Interviewer: What is the target, and where does the binder sit?

Designer: The target is ComFB, a competence protein from Bacilli. A nanobody is modelled against several helices, an adjoining loop and the C-terminal tail. Structures and binding outcomes alike are computed, not measured.

Interviewer: The target sequence is MAKPILKNVTEEIVLGLVRFLLQSPDYQTFCDCDDCQMTIASEALNNLPTYYVSSNDAREEAFIALKAPEQLEKINKRIITAIHTAGKKTNHKN

The starting nanobody, numbered sequentially rather than by an antibody scheme, is EVQLLESGGGEVQPGGSLRLSCAASGFTFSNYPMSWYRQAPGKQREWVSTIKILGFTFYAESVKGRFTISRDNAKNTLYLQMSSLRAEDTAVYYCAKKEYLEGSEFFPEKVYWGQGTLVTVKP

Co-folded model of the target and the binder:
């Protein structure tokens, strides 16, 4: 029934925040298709430390740690940089 | 309940034109980006175009210059004007609304799909 888990919680947070930021008013000029989201997330993740967990309890603890304002600020800065570097390279904008 | 109803598909000759429509209900249409996807037989569903809430538009490279996405917020309707159609454009076209589920800072994604409308480009 229960499968063992292995999750990078930084990846989960980055994917959600990329989608959230791309929908915000400040990022209306950037493409938010699936490929562009993955390109931006990949660039950001390659510049962030991983946070692997193997249980749901540990996953909840990782969320709490990464939601701390200092940690979220670091993550947001990497995502914003990735939007402006990797997100600008697409040919999707009309 | 979110509902998306596509229409306007049909058979057309190469080089022809079609206009697809998607009637939306069950949400505040003007507050969401809207997208078109398509799926050819035996292939994965692929992104075609998006229009964001401030009117910026984006297109897959394969359709850029031939397709135009637009929206009429007063009519809750999304459009895709297709021109210079080619055989490779033959597919079922889907209207899509993406949103993030409430109550999570990680914003898990939910996608609402219409039932699709078939576009067939014939010789």
């Amino acid at each position: 029934m229960a499968k063992p888990i292995l999750k990078n919680v930084t990846e989960e947070i980055v994917l959600g925040l990329v989608r959230f930021l791309l929908q915000s008013p400040d990022y209306q000029t950037f493409c938010d298709c699936d490929d562009c989201q993955m390109t931006i997330a990949s660039e950001a993740l390659n510049n962030l430390p991983t946070y692997y967990v193997s249980s749901n309890d540990a996953r909840e603890e990782a969320f709490i740690a990464l939601k701390a304002p200092e940690q979220l600020e670091k993550i947001n800065k990497r995502i914003i940089t990735a939007i402006h570097t990797a997100g600008k390279k697409t040919n999707h904008k009309n | 309940e979110v509902q998306l109803l596509e229409s306007g598909g049909g058979e057309v000759q190469p080089g022809g034109s079609l206009r697809l429509s998607c009637a939306a209900s069950g949400f505040t249409f003007s507050n969401y980006p809207m997208s078109w996807y398509r799926q050819a037989p035996g292939k994965q569903r692929e992104w075609v175009s998006t229009i964001k809430i401030l009117g910026f538009t984006f297109y897959a490279e394969s359709v850029k210059g031939r397709f135009t996405i637009s929206r009429d917020n007063a009519k809750n309707t999304l459009y895709l004007q297709m021109s210079s159609l080619r055989a490779e454009d033959t597919a079922v076209y889907y209207c899509a609304k993406k949103e993030y589920l409430e109550g999570s800072e990680f914003f898990p994604e939910k996608v609402y799909w219409g039932q699709g409308t078939l576009v067939t480009v014939k010789p």

Is its K98V variant predicted to strengthen or weaken binding?

Designer: Predicted to weaken it greatly. Lys98 in the binder's CDR3 forms a salt bridge with target Asp34. Valine has neither the charge nor the reach, which may be why no reliable complex emerges.

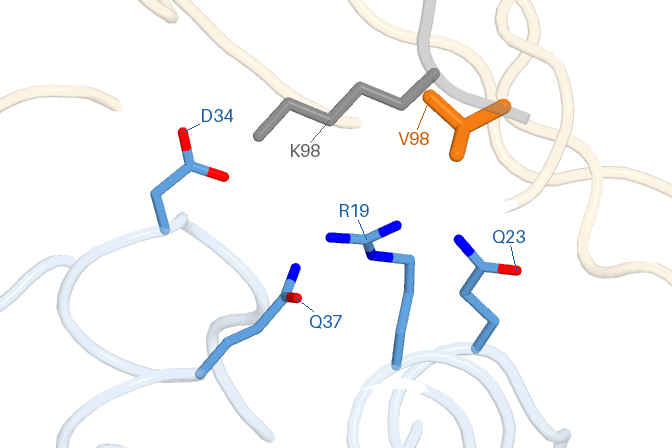
K98V with target Arg19, Gln23, Asp34 and Gln37; the old side chain is gray, the new one orange and the target's residues blue. Each close-up shows one of several predicted models, with close polar atoms joined by dashes; some don't hold up in repeat predictions, and the text doesn't count them.

Interviewer: Is F56N+F58Y+E105F a stronger binder?

Designer: No, it's predicted to be much weaker. In CDR2, Phe56 rests against target Gln28 and Thr29, while Phe58 lies between the target's loop and tail. CDR3's Glu105 only grazes target Leu17 and Lys67. The variant has no convincing placement, and the swaps' effects can't be separated.

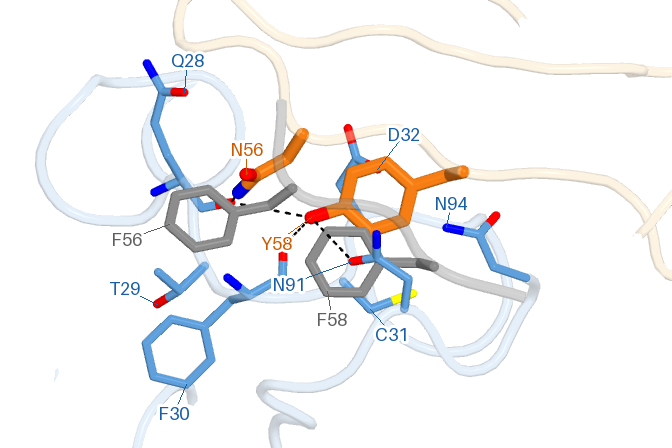
F56N and F58Y with target Gln28 through Asp32.

Interviewer: Characterise the outcome of P108W.

Designer: Impaired binding, as modelled. Neither proline nor tryptophan at this CDR3 position holds a steady contact, and binder Lys64 actually gains one with target His92. The contacts don't explain the decline.

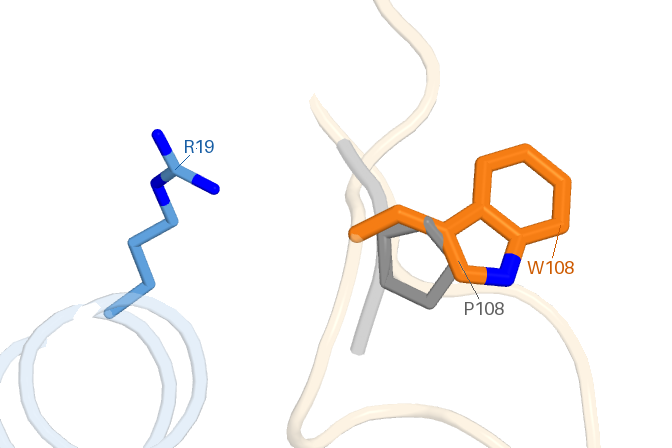
P108W with target Arg19.

Interviewer: What's the verdict on L54G?

Designer: Unfavourable, with far weaker predicted binding. CDR2's Leu54 leans on target Gln28, and with glycine the binder can't be placed reliably. Glycine removes the side chain and may also loosen the loop.

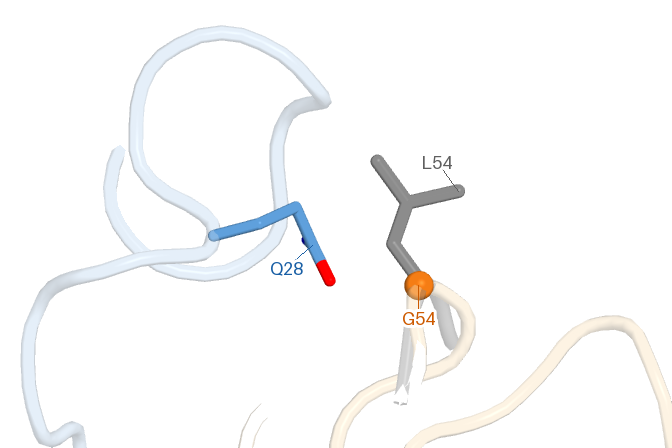
L54G overlaid on the earlier pose, with target Gln28.

Interviewer: Verdict on T57A?

Designer: Detrimental, by prediction. Binder Thr57 shares a backbone hydrogen bond with target Asn94, whereas alanine merely brushes the tail. Threonine's branched side chain may help position that backbone.

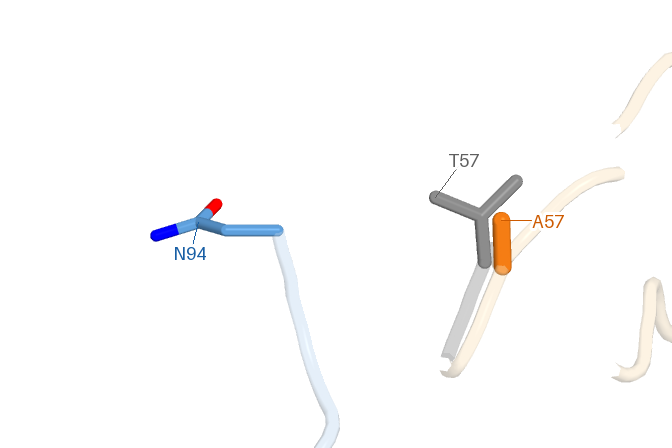
T57A with target Asn94.

Interviewer: What verdict would you give Y100V?

Designer: Favourable; predicted binding goes up. CDR3's Tyr100 lies against target Arg19 and Gln23 and hydrogen-bonds to that arginine's backbone. Valine loses the bond but keeps the packing, and binder Phe106 gains contact with target Leu17. A compact side chain may let CDR3 settle better. This variant replaces the starting design as the current lead.

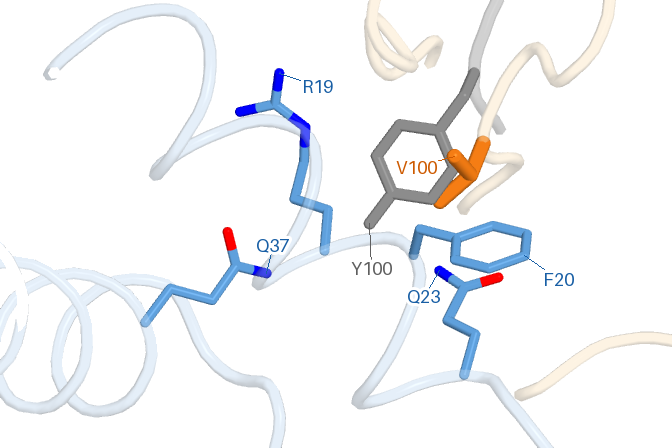
Y100V with target Arg19, Phe20, Gln23 and Gln37.

Interviewer: On that lead, does L54Y+F56S+Y59T strengthen or weaken binding?

Designer: It's predicted to weaken it sharply. Binder Leu54 and Phe56 cover target Gln28, and binder Tyr59 pairs backbones with target His92. Altering them together leaves no dependable complex, with no single swap identifiable as the cause.

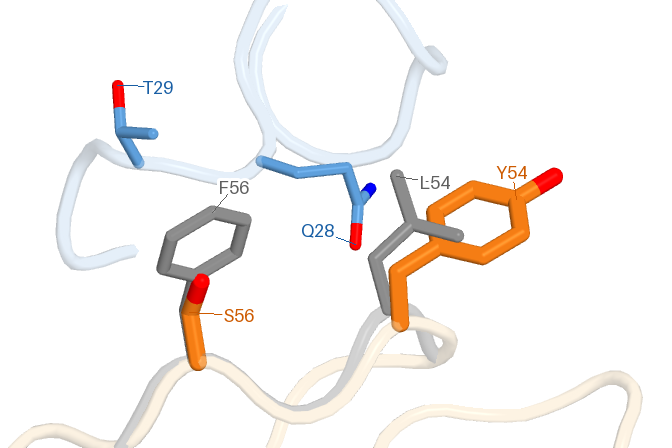
L54Y and F56S overlaid on the earlier pose, with target Gln28 and Thr29.

Interviewer: Is V100Q a stronger binder?

Designer: No, it's modelled as weaker. Glutamine loses valine's hold on target Arg19 and Gln23, and binder Phe107 loses target Gly16, Leu17 and Phe20. A flexible polar side chain seems to support CDR3 less well.

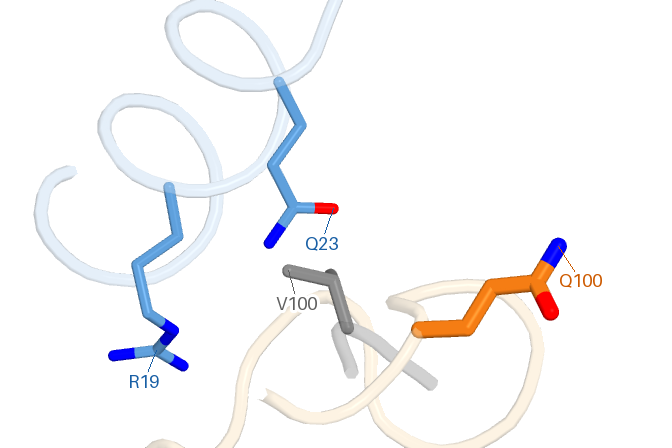
V100Q with target Arg19 and Gln23.

Interviewer: Characterise the outcome of F58E.

Designer: Severely impaired predicted binding. Binder Phe58 nestles among target Thr29, Phe30, Cys31, His92 and Lys93. Glutamate yields no credible complex, plausibly because it trades a broad nonpolar ring for a charge that is costly to bury.

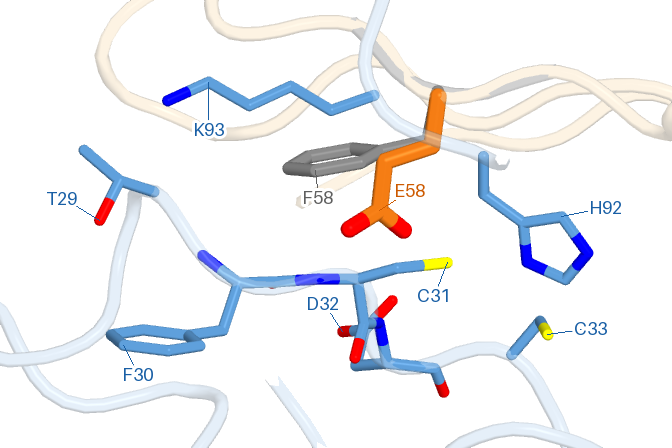
F58E overlaid on the earlier pose, with target Thr29 through Cys33, His92 and Lys93.

Interviewer: What's the verdict on L54T+F58Y+P108Q?

Designer: Unfavourable, with much weaker binding expected. Binder Pro108 only skims target Arg19, but binder Leu54 and Phe58 both press against the target's loop. Disturbing that packing could explain the uncertain placement, though no swap is isolated.

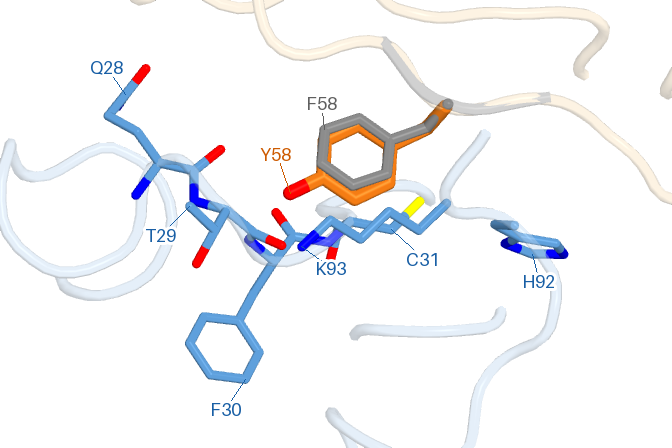
F58Y overlaid on the earlier pose, with target Gln28 through Cys31, His92 and Lys93.

Interviewer: Verdict on K52V+T57Q+Y59T?

Designer: Highly detrimental in the prediction. CDR2's Lys52 hydrogen-bonds to the backbone of target Leu22, Tyr27 and Phe30, which valine's side chain cannot do. Binder Thr57 and Tyr59, beside the tail, change too, so the lack of a trustworthy complex may have several causes.

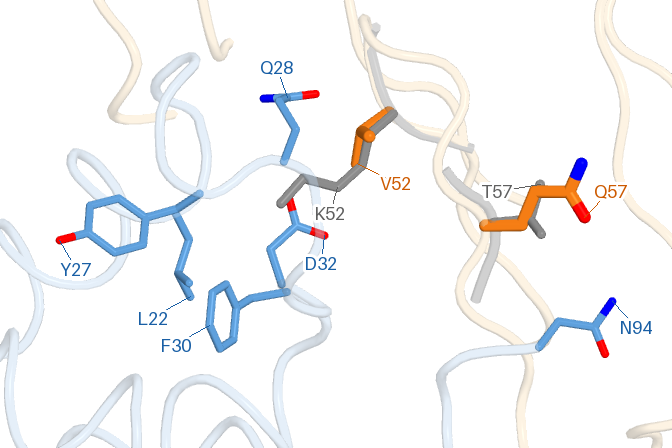
K52V and T57Q overlaid on the earlier pose, with target Leu22, Tyr27, Phe30 and Asn94.

Interviewer: What verdict would you give F56Y?

Designer: Unfavourable; computed binding goes down steeply. Tyrosine keeps phenylalanine's contacts with target Gln28 and Thr29 and adds target Thr90 and His92, while binder Lys64 loses that histidine. The hydroxyl may be awkward to accommodate, but the contacts don't explain so large a drop.

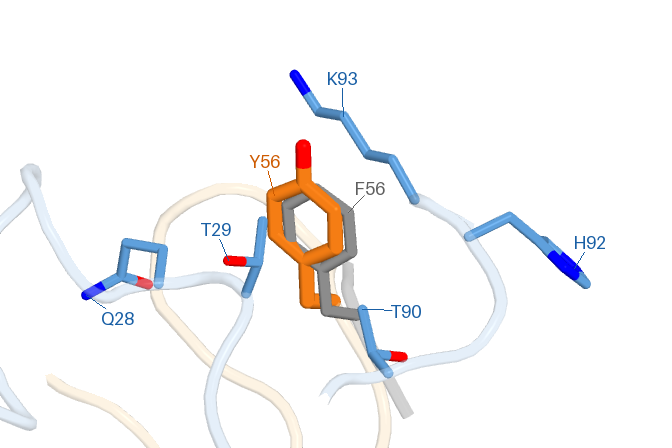
F56Y with target Gln28, Thr29, Thr90 and His92.

Interviewer: Is F58R+E105Y+F106Y predicted to strengthen or weaken binding?

Designer: Predicted to weaken it greatly. Binder Glu105 has no steady contact in the current lead, while binder Phe106 meets target Ile13, Leu17, Phe63, Lys67 and Leu72. The variant finds no clear position. A hydroxyl on that largely nonpolar patch, or a charge replacing binder Phe58, could be responsible.

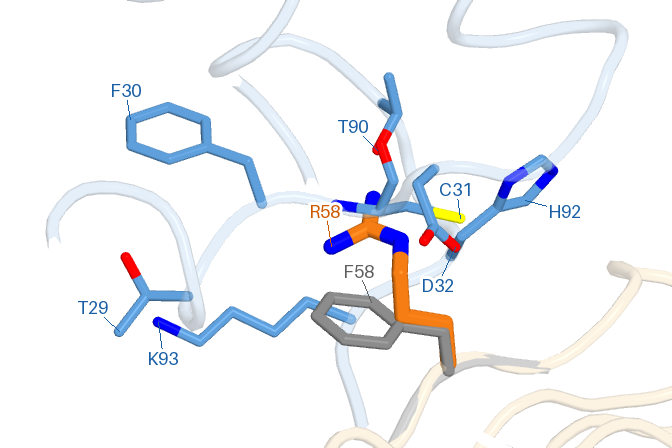
F58R overlaid on the earlier pose, with target Thr29 through Asp32, His92 and Lys93.

Interviewer: Is F56S a stronger binder?

Designer: No, it's predicted to be far weaker. Serine is probably too small and polar to replace the ring against target Gln28 and Thr29, and the complex becomes uncertain.

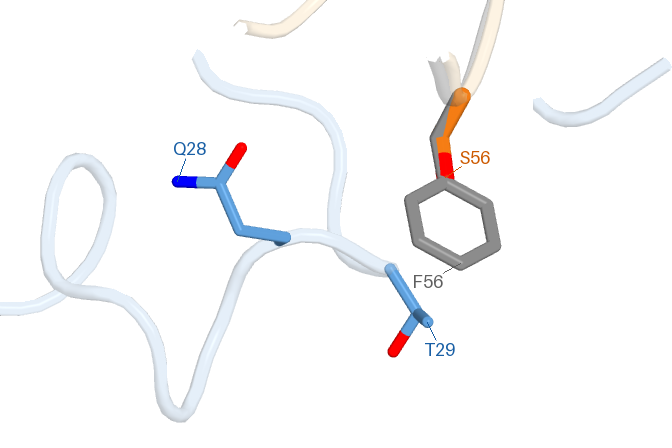
F56S overlaid on the earlier pose, with target Gln28 and Thr29.

Interviewer: Characterise the outcome of I53Y+Y59R+F106L.

Designer: Improved binding, as modelled. Binder Tyr53 keeps isoleucine's backbone hydrogen bond to target Gln28 and adds packing there. Binder Arg59 retains the contacts with target His92 and Asn94 and adds a hydrogen bond to that histidine's backbone. Binder Leu106 keeps target Phe63, trades phenylalanine's other partners for target Glu12, and bonds through its backbone to target Arg19.

Elsewhere, binder Lys98 gains a hydrogen bond to target Asp32's backbone, and binder Glu109 another to target Gln37, while binder Lys64 lets go of target Asn91 through Lys93. No swap earns the credit alone, and all join Y100V in the current lead.

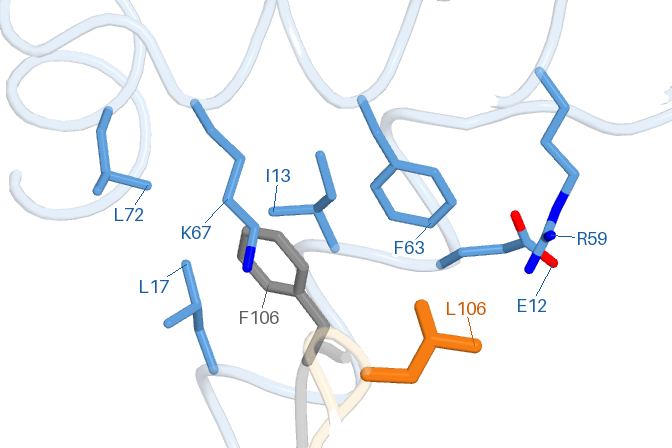
F106L with target Glu12, Ile13, Leu17 and Phe63.

Interviewer: What's the verdict on V100P+L106K+E109R?

Designer: Unfavourable, with much weaker predicted binding. The replaced residues all touch target Arg19, and the variant has no reliable fit. New positive charges may repel that arginine, and proline may distort CDR3.

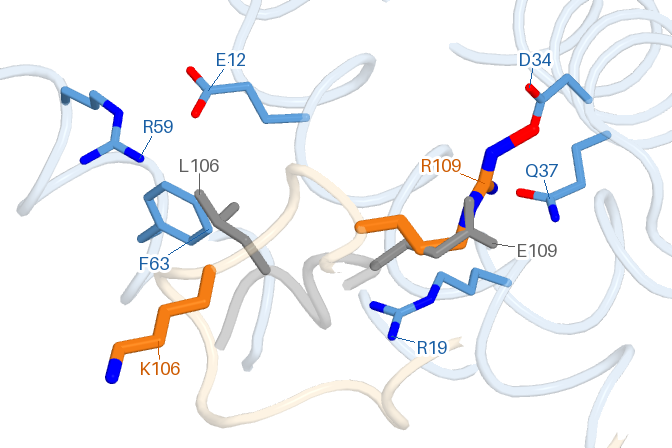
L106K and E109R with target Glu12, Arg19, Asp34 and Phe63.

Interviewer: Verdict on P33S?

Designer: Neutral; predicted binding stays about the same. CDR1's Pro33 only grazes target Gln23 and Asp32, so serine's lack of steady contact probably costs little. Binder Lys98 regains its salt bridge with target Asp34, and binder Glu102 hydrogen-bonds to target Gln23, without clear benefit. The swap isn't kept.

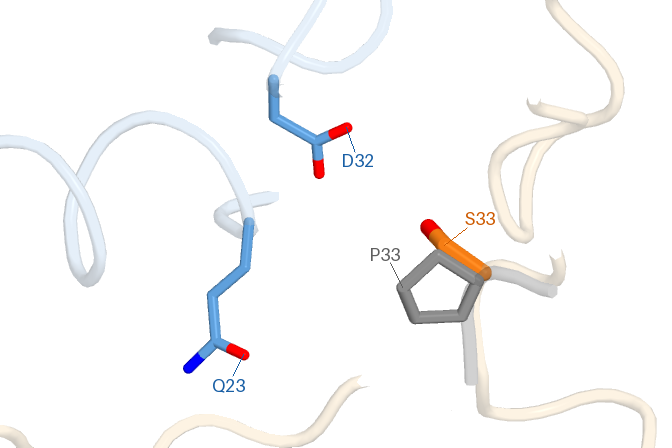
P33S with target Gln23 and Asp32.

Interviewer: What verdict would you give Y53I+F58M+R59Y?

Designer: Unfavourable; predicted binding falls a long way. The reversions remove the added packing on target Gln28 and the extra bond to target His92, although binder Lys64 recovers its hydrogen bonds to the tail. Methionine touches the same residues as binder Phe58, perhaps less snugly, but its effect can't be separated from theirs.

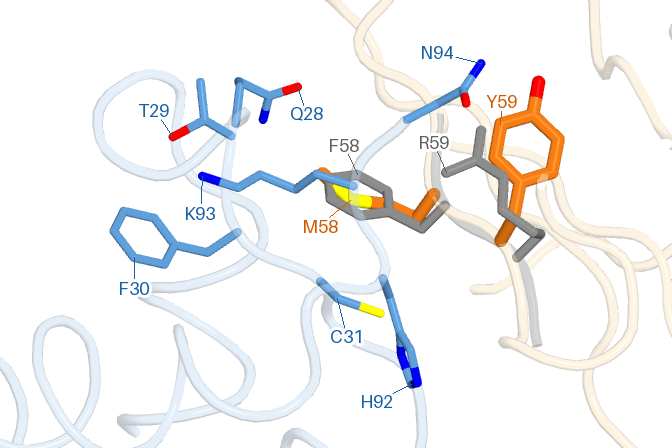
F58M and R59Y with target Gln28 through Cys31 and His92 through Asn94.

Interviewer: Does K52H+E105Y+L106H strengthen or weaken binding?

Designer: It's predicted to weaken it severely. In the current lead, binder Glu105 and Leu106 bond through their backbones to target Lys67 and Arg19 respectively, and binder Lys52 reaches the target loop's backbone. Histidine may be too short to replace that lysine, though any of these swaps could explain why no convincing complex appears.

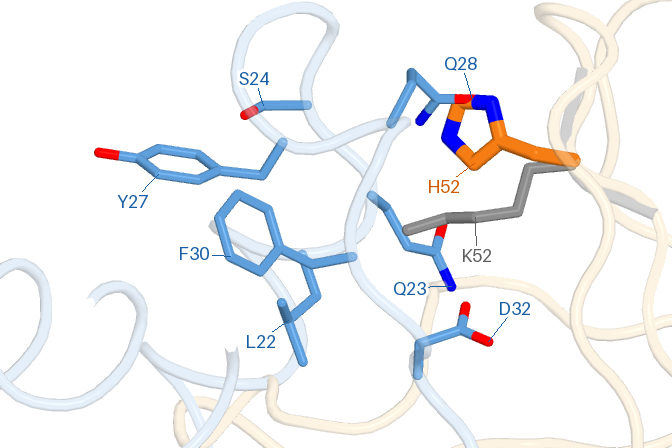
K52H overlaid on the earlier pose, with target Leu22, Tyr27, Gln28 and Phe30.

Interviewer: Which design comes out best overall?

Designer: The one carrying I53Y+Y59R+Y100V+F106L. It is predicted to bind better than the start, with moderate confidence in its modelled interface.

Its sequence is EVQLLESGGGEVQPGGSLRLSCAASGFTFSNYPMSWYRQAPGKQREWVSTIKYLGFTFRAESVKGRFTISRDNAKNTLYLQMSSLRAEDTAVYYCAKKEVLEGSELFPEKVYWGQGTLVTVKP

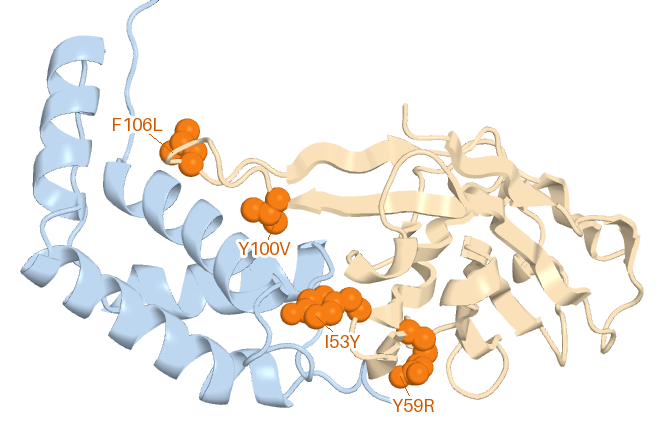
The whole final complex, with the target pale blue, the binder pale orange and side chains that differ from the start as orange spheres.

Interviewer: So what does this target want from a binder?

Designer: The predictions favor a CDR2 fitted against the target's loop and tail. That means nonpolar packing from Leu54, Phe56 and Phe58, each supported by a single swap. They also favor Lys52 and Arg59 as long hydrogen-bond donors to the target's backbone, and Tyr53 against target Gln28, though that evidence comes from combined swaps.

In CDR3, they favor lysine at 98 near target Asp32 and Asp34, and compact valine at 100 against target Arg19 and Gln23. The best design also sets nonpolar Leu106 and Phe107 against the target's helices.

They argue against shrinking binder position 54 or 56 to a tiny side chain, putting a charge at 58 and, more tentatively, adding positive charges near target Arg19. Even tyrosine at 56 is disfavored despite touching more of the target, so added contacts alone don't ensure better predicted binding.